Side-chain swaps in an antibody Fv against ThiS

The target was the bacterial sulfur carrier protein ThiS: MIQVNGKDFEWEEDLTVQKLLEKKRYTYPKIIVKVNDHLIPKEEYELTPIHDGDDVKVIHLLAGG

The starting Fv, numbered sequentially along each chain, was: VH: QVQLQQSGSEMARPGASVKLPCKASGDTFSVLYIHWVKQRHGHGPEWIGNIYSELNYINYAEKFKNKVTLTVDRSSRTVYMHLSRLTSEDSAVYYCTRFFARYGIYYWGQGTSLTVSS VL: DILMTQTPLSLPVSLGDQASISCRSSQNLQTSSGINYLEWYLQRPGQSPKLLIYKASNRYSGVPDRFSGSGSGTDFTLKISRVEAEDLGIYYCFQSRYEPLTFGGGTKLEIK

The two are predicted to dock like this:
């Protein structure tokens, strides 16, 4: 079990940041992903594993003000 | 192979400002995620902050928030660290670095030695 | 801010000796997933720091196996099994879990 924005999400083997975003259907153009408070650049999403017990935050940055 | 190019030495007068470049080379990715570190002679390193160029997303350590401004020129793949209101306490080597969540800081530039005139 | 305390501050050795350096953090660096966000760096004279160990115990690419890291939570150790001349310099531990990221004060490994 992992946390995603403070909610339980079932962990699976070979879960990556990219797979998590696809499963959650996050389509916003400006997002920040943090795993255990580490920012994950988008070019690293496919290469970044998510381990059982990890804390993931997906932060949507709103353009405009 | 050099991944981050920094100027070797910079000199400035007290009260002035300086702009330290960090140019990425040899990298196929368009996005820069750069952390900056200060090291005064005879002292351990201090983390200053970081910039994620994709979204111009910037974080500073509180100690440096009113001293440092980070900017990026994406077309030249260069991050700049601006230091203002210089004093002798700002004389140090400033490293730009690459950071992966897997490794932490895994590549350090060669550093820029800043001397604020004594 | 997380205080990182290294001991000893200076570690004189003869070549071929074993060396052991301790790092203690003021807060727990281990996540609920068991990951310790603690790195070790070596800074040789006149050079930039270089990564030796990441996530407490993993050697970075190209680092000789005479370097080993251990520990968890708040207490960490770097060991060098047989010190060579190229190992001399200042060692820093570094916590990468919480901003502001912080370094230890350093341990100077030097010849007796």

All structures and binding effects here are model predictions, and experiments might show something different.

1. The first candidate combined heavy-chain Y33R with light-chain Y98W. Tyr33 had rested on target Leu39 and Pro41, while Tyr98 had grazed target Asp37. The variant was predicted to engage ThiS far less strongly than the starting design. No reliable structure emerged, but a charged arginine may have been a poor partner for the nonpolar leucine and proline.

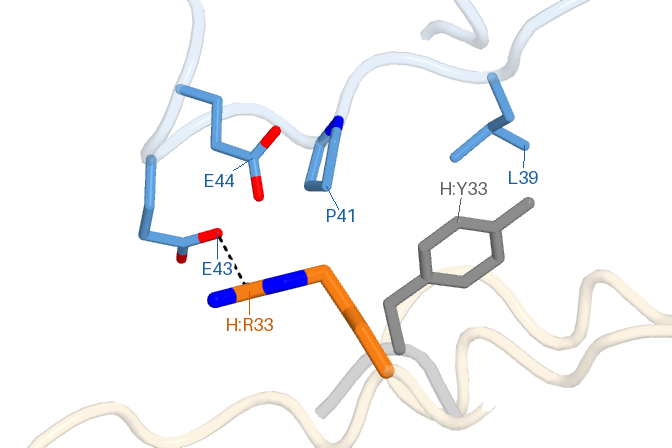
Heavy-chain Y33R near target Leu39, Pro41, Glu43 and Glu44, with the old side chain gray, the new one orange and the target's residues blue. In every panel, a dashed line is a polar contact in that particular model; a bond that most other predictions lack is treated as absent in the text.

2. Heavy-chain F29L was paired with light-chain L101Y. Phe29 had lain against target Glu43, and Leu101 had made no lasting contact. Predicted recognition improved, and both swaps were carried forward. Leu29 still met Glu43, while Tyr101 just reached target Asp37 and His38. The longer, polar tyrosine may have suited this polar loop, though such light contact hardly explained the gain.

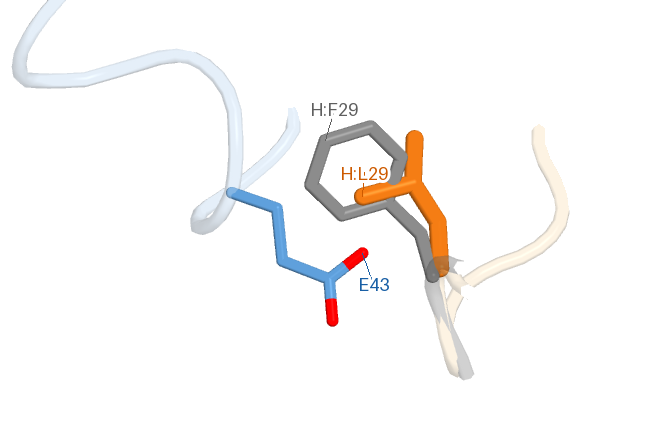
Heavy-chain F29L beside target Glu43.

3. Heavy-chain L29F/F99Y changed residues that touched target Glu43 and His38, respectively. The change left predicted affinity about the same and was not kept. Phe29 reached target Glu44 as well as Glu43, and Tyr99 stayed on His38. CDR-H3 gained backbone hydrogen bonds to Glu44, but its Phe100 left that residue and its Ala101 moved from His38 to target Ile40. These gains and losses may have cancelled.

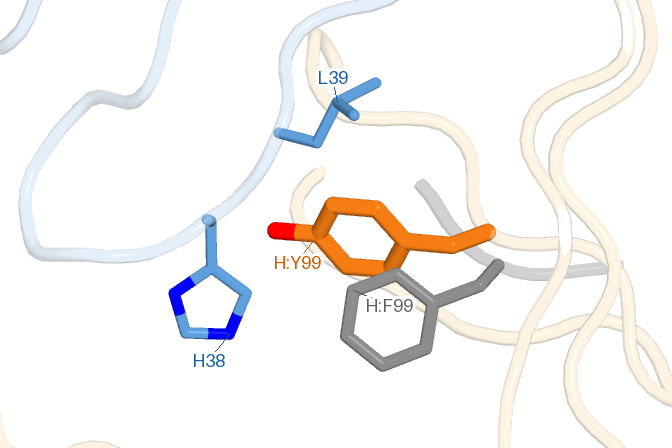
Heavy-chain F99Y beside target His38 and Leu39.

4. This candidate joined heavy-chain V31I/L55I to light-chain S33A/Y37M. Val31 had touched target Lys42 and Glu43, and Leu55 target Lys30, Ile32 and Leu61; Ser33 and Tyr37 had hydrogen-bonded to target Asp54 and Asn36, respectively. In the model, it engaged ThiS less strongly than the best design so far. The isoleucines kept the old partners, although heavy-chain Tyr52 lost Ile32. Ala33 and Met37 lacked the hydroxyls that had made the hydrogen bonds, a plausible reason for the decline.

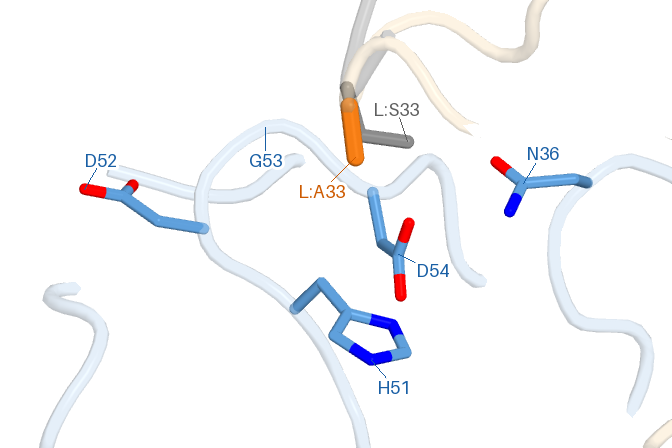
Light-chain S33A near target Gly53 and Asp54.

5. Heavy-chain V31A/L55F shrank the residue on target Lys42 and Glu43 and enlarged the one on target Lys30, Ile32 and Leu61. Computed recognition continued essentially unaltered, and the pair was set aside. Ala31 only brushed Glu43, whereas Phe55 kept all of the leucine's partners. Either both positions tolerated a change in size or the effects offset each other.

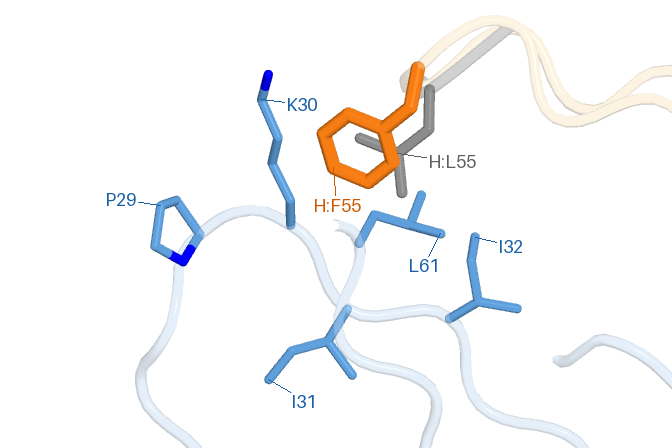
Heavy-chain L55F beside target Lys30, Ile32 and Leu61.

6. Heavy-chain Y57R came with light-chain S33V. Tyr57 had covered target Ile32 and Leu39, and Ser33 had sat against target Gly53 while bonding to Asp54. Together the swaps greatly decreased predicted affinity. The complex could not be modelled with confidence, but arginine would bring charge to a hydrophobic patch, and the valine side chain could not hydrogen-bond.

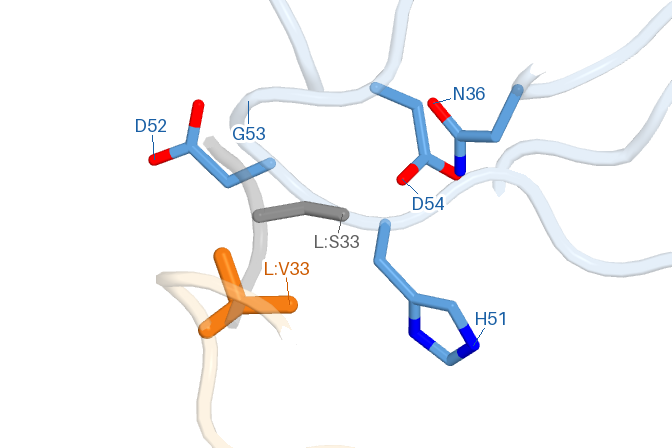
Light-chain S33V near target Asn36, Gly53 and Asp54.

7. Heavy-chain V31K and light-chain S33H replaced the valine on target Lys42 and Glu43 and the serine on target Gly53 and Asp54. This variant was predicted to bind far less strongly than the best design so far. Lys31 touched Glu43 without forming a salt bridge, and heavy-chain Leu29 and the Ser30 backbone lost their contacts with that glutamate. His33 shifted to target His51 and Asp52, bonding to the latter's backbone. The larger side chains may have unsettled both CDR1 loops.

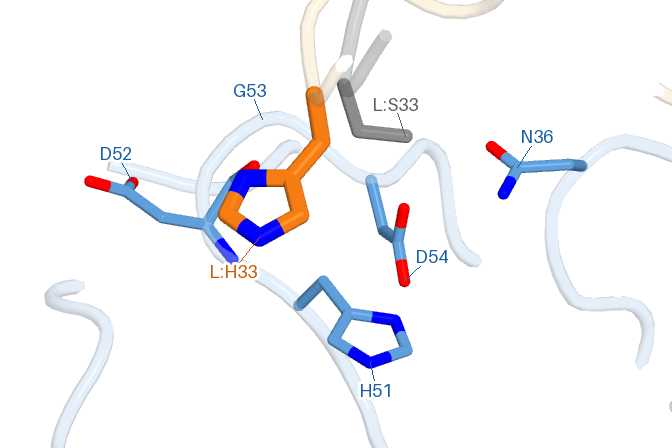
Light-chain S33H beside the target loop from His51 to Asp54.

8. Heavy-chain L29Y/L55Y/Y57E was combined with light-chain Y101S. Leu29 had touched target Glu43, Leu55 and Tyr57 had shared the patch around target Ile32, and Tyr101 had skimmed target Asp37 and His38. Predicted recognition deteriorated sharply. Tyr29 and Tyr55 retained the earlier contacts, but Glu57 exchanged target Leu39 for Leu61, Ser101 had no steady partner, and CDR-H3 lost contacts with target Glu44 and His38. A carboxylate among hydrophobic side chains was one likely cost.

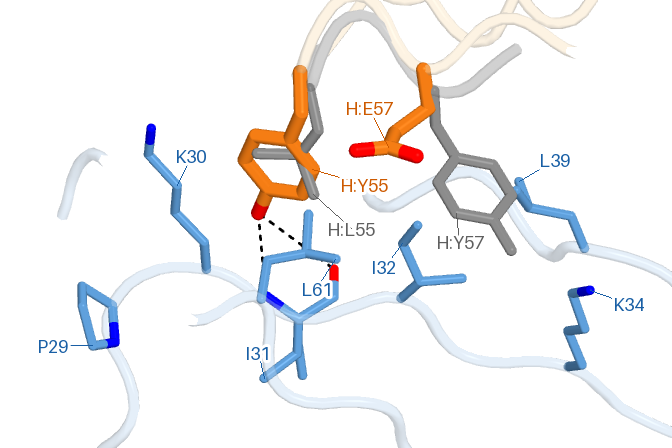
Heavy-chain L55Y/Y57E near target Lys30, Ile32, Leu39 and Leu61.

9. Next came heavy-chain Y52W/F100R. Tyr52 had lain across target Ile32, Leu39 and Pro41 and hydrogen-bonded to the backbone of target Lys42; Phe100 had touched target Glu44. The change greatly lowered computed affinity. Arg100 formed salt bridges with target Glu43 and Glu44, yet Trp52 lost Pro41 and the backbone bond. Heavy-chain Tyr33 also left Pro41, and heavy-chain Phe99 left target His38. Charge pairing apparently could not make up for the disturbed aromatic fit.

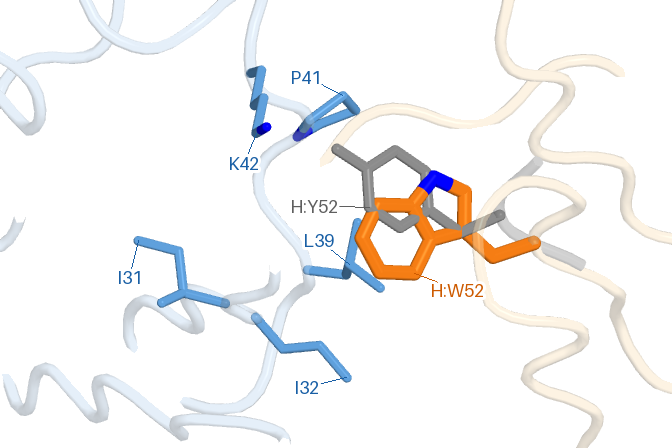
Heavy-chain Y52W beside target Ile32, Leu39, Pro41 and Lys42.

10. Heavy-chain Y33D and light-chain S33K put charges in place of the tyrosine on target Leu39 and Pro41 and the serine bonded to target Asp54. The candidate was expected to engage ThiS far less strongly than the best design so far. Its placement was uncertain, so no new contacts could be assigned. Losing the ring's nonpolar surface may have outweighed any attraction between lysine and Asp54.

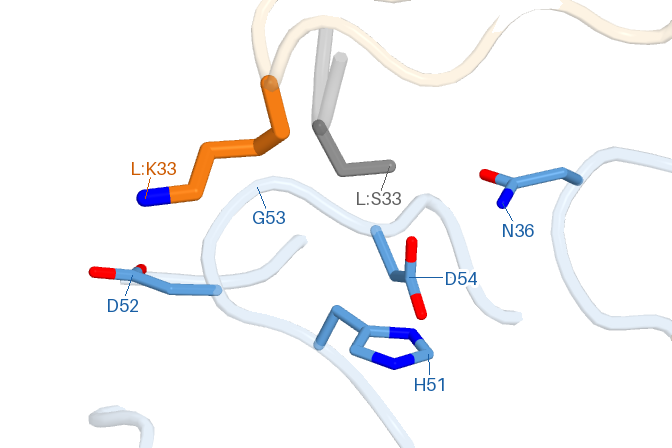
Light-chain S33K, laid onto the earlier design's pose, near target Asp52, Gly53 and Asp54.

11. Heavy-chain L29E/Y52G altered the leucine beside target Glu43 and removed the ring spanning target Ile32, Leu39 and Pro41. Modelled recognition deteriorated severely. There was no dependable structure to inspect, but glycine would probably leave a cavity, and Glu29 might repel Glu43.

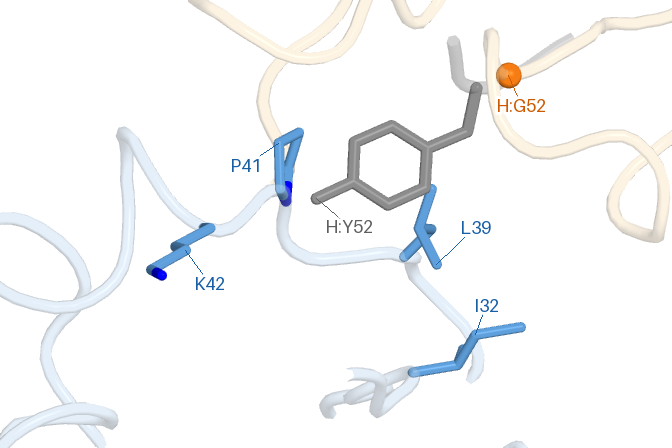
Heavy-chain Y52G near target Ile32, Leu39, Pro41 and Lys42.

12. Heavy-chain L29I/Y52T put beta-branched residues at the same sites, facing target Glu43 and the Leu39 patch. The change cut predicted affinity steeply. Thr52 touched only Leu39 and made no bond to the target Lys42 backbone. Ile29 scarcely met Glu43, and heavy-chain Ser30 lost its backbone bond there. Threonine offered a hydroxyl but probably lacked the reach of tyrosine.

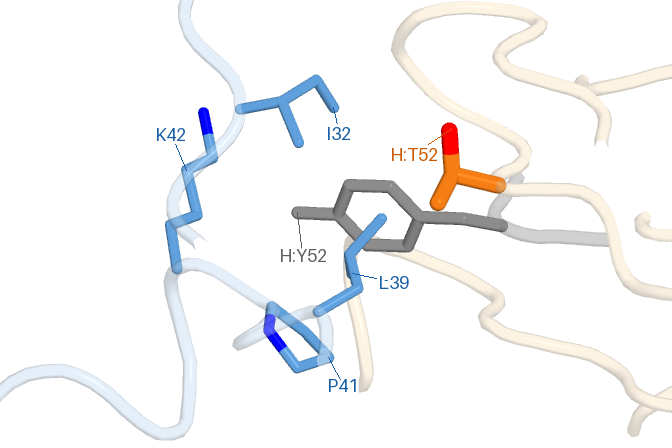
Heavy-chain Y52T near target Ile32, Leu39, Pro41 and Lys42.

13. Heavy-chain Y52F/E54Y/Y57K accompanied light-chain S32G. Tyr52 and Glu54 had held target Lys42 by a backbone hydrogen bond and a salt bridge, respectively. Tyr57 had covered target Ile32 and Leu39, and Ser32 had bonded to the backbone of target Gly53. Predicted binding was far weaker than for the best design so far. No trustworthy geometry resulted; the removal of several polar groups and the new charge near Ile32 could each have contributed.

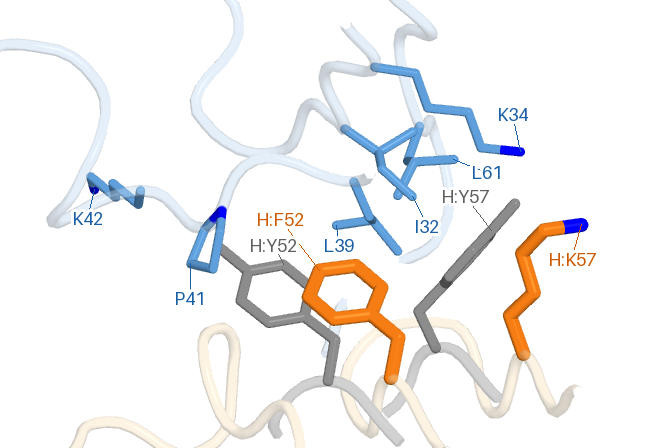
Heavy-chain Y52F/Y57K near target Ile32, Lys34, Leu39 and Lys42.

14. Light-chain S33A/I35M changed the serine bonded to target Asp54 and the isoleucine resting on target His51. Predicted recognition deteriorated. Met35 kept His51, but Ala33 touched only target Gly53, and light-chain Tyr37 no longer lay against target Asn36. Candidate 4 had also lost the Asp54 bond and declined, suggesting that it mattered, although neither candidate tested S33A alone.

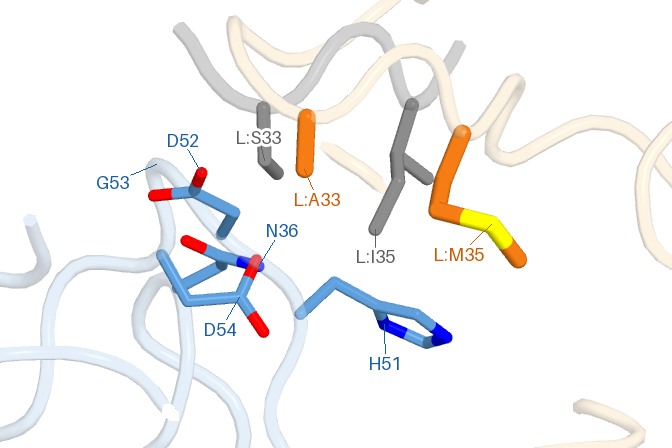
Light-chain S33A/I35M near target Asn36, His51, Gly53 and Asp54.

15. Heavy-chain L55F/R102Y replaced the leucine on target Lys30, Ile32 and Leu61 and a CDR-H3 arginine bonded to the backbone of target Leu47. The change increased predicted affinity, and both swaps were kept. Phe55 preserved the leucine's contacts. Tyr102 settled against target Pro49 and His51, hydrogen-bonding to the Pro49 backbone, His51 and target Asp54. A ring bearing a hydroxyl plausibly suited this partly polar loop, though neither swap was tested alone.

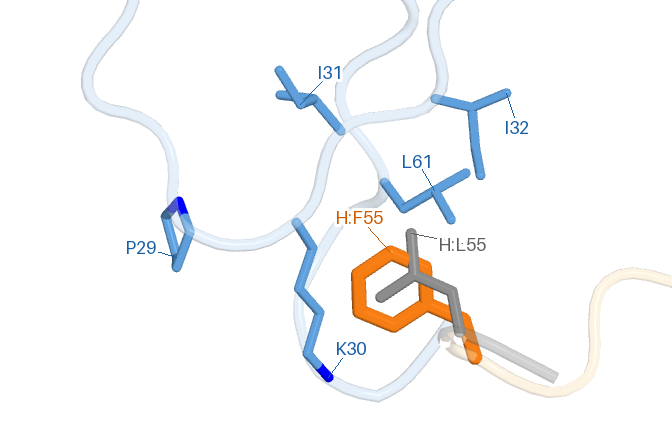
Heavy-chain L55F near target Pro29, Lys30, Ile32 and Leu61.

16. Heavy-chain Y52E/Y57S replaced both tyrosines over target Ile32 and Leu39. Tyr52 had also bonded to the target Lys42 backbone, and Tyr57 by now to target Lys34. The variant was computed to engage ThiS far less strongly than the best design so far. Glu52 retained only Leu39, Ser57 made no persistent contact, and heavy-chain Tyr102 lost its bonds to target Pro49 and Asp54. Uncovering the hydrophobic patch probably loosened the wider interface.

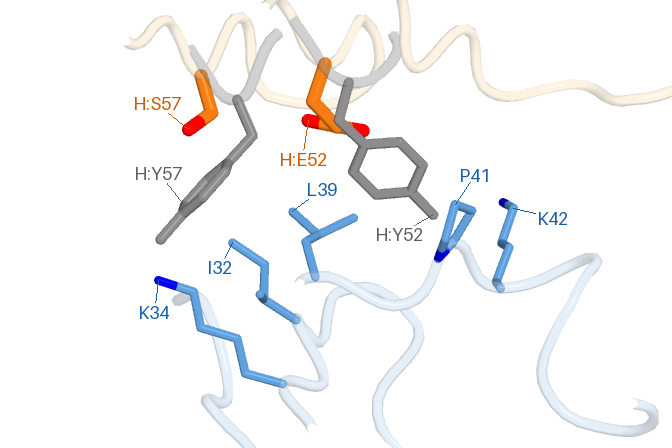
Heavy-chain Y52E/Y57S near target Ile32, Lys34, Leu39, Pro41 and Lys42.

17. Heavy-chain S30T/F100N/Y103L/I105K mainly altered CDR-H3. Ser30 had hydrogen-bonded to target Glu43, Phe100 now rested on target Thr48, and Tyr103 and Ile105 had no steady target partners. Predicted recognition improved, and all four swaps were kept. Thr30 preserved the bonds to Glu43 and also pressed against it. Asn100 bonded to the backbone of target Leu39, Leu103 nestled against target Ile40, Glu44 and Thr48, and Lys105 formed a salt bridge with Glu44. The gain probably reflected a closer chemical match, but no single swap could be credited.

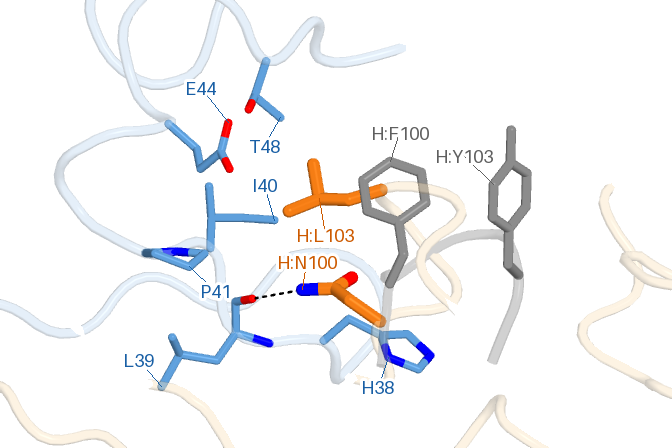
Heavy-chain F100N/Y103L, with the old binder laid onto the new pose, near target Leu39, Ile40, Glu44 and Thr48.

Candidate 17 was the best design overall, carrying heavy-chain F29L/S30T/L55F/F100N/R102Y/Y103L/I105K and light-chain L101Y. It was predicted to bind far better than the starting design, and its interface was modelled with confidence.

Its sequence was: VH: QVQLQQSGSEMARPGASVKLPCKASGDTLTVLYIHWVKQRHGHGPEWIGNIYSEFNYINYAEKFKNKVTLTVDRSSRTVYMHLSRLTSEDSAVYYCTRFNAYLGKYYWGQGTSLTVSS VL: DILMTQTPLSLPVSLGDQASISCRSSQNLQTSSGINYLEWYLQRPGQSPKLLIYKASNRYSGVPDRFSGSGSGTDFTLKISRVEAEDLGIYYCFQSRYEPYTFGGGTKLEIK

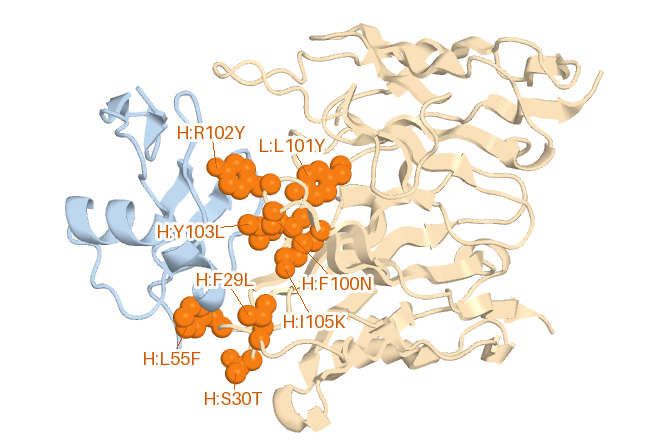
The final complex, with the target pale blue, the binder pale orange and side chains that differ from the start as orange spheres.

The predictions favored aromatic cover for target Ile32, Leu39 and Pro41, supplied by heavy-chain Tyr33, Tyr52 and Tyr57, with leucine or phenylalanine alongside at heavy-chain position 55. On the target's charged helix, they favored heavy-chain Tyr52 and Glu54 at Lys42, a small hydroxyl residue at heavy-chain position 30 for Glu43, and heavy-chain Lys105 for Glu44. The preferred CDR-H3 also offered an amide at 100 for the target backbone, a tyrosine at 102 for the target loop from Pro49 to Asp54, and an aliphatic residue at 103 for target Ile40.

On the light chain, the predictions favored tyrosines at 37 and 101 for target Asn36 to His38, and serines at 32 and 33 beside target Gly53. Every candidate that replaced light-chain Ser33 fared worse, although its bond to target Asp54 was absent from the final model.

Because swaps always came in groups, these preferences remained inferences. The predictions argued most consistently against replacing heavy-chain Tyr52, placing charge at heavy-chain position 33 or 57, and enlarging light-chain Ser33.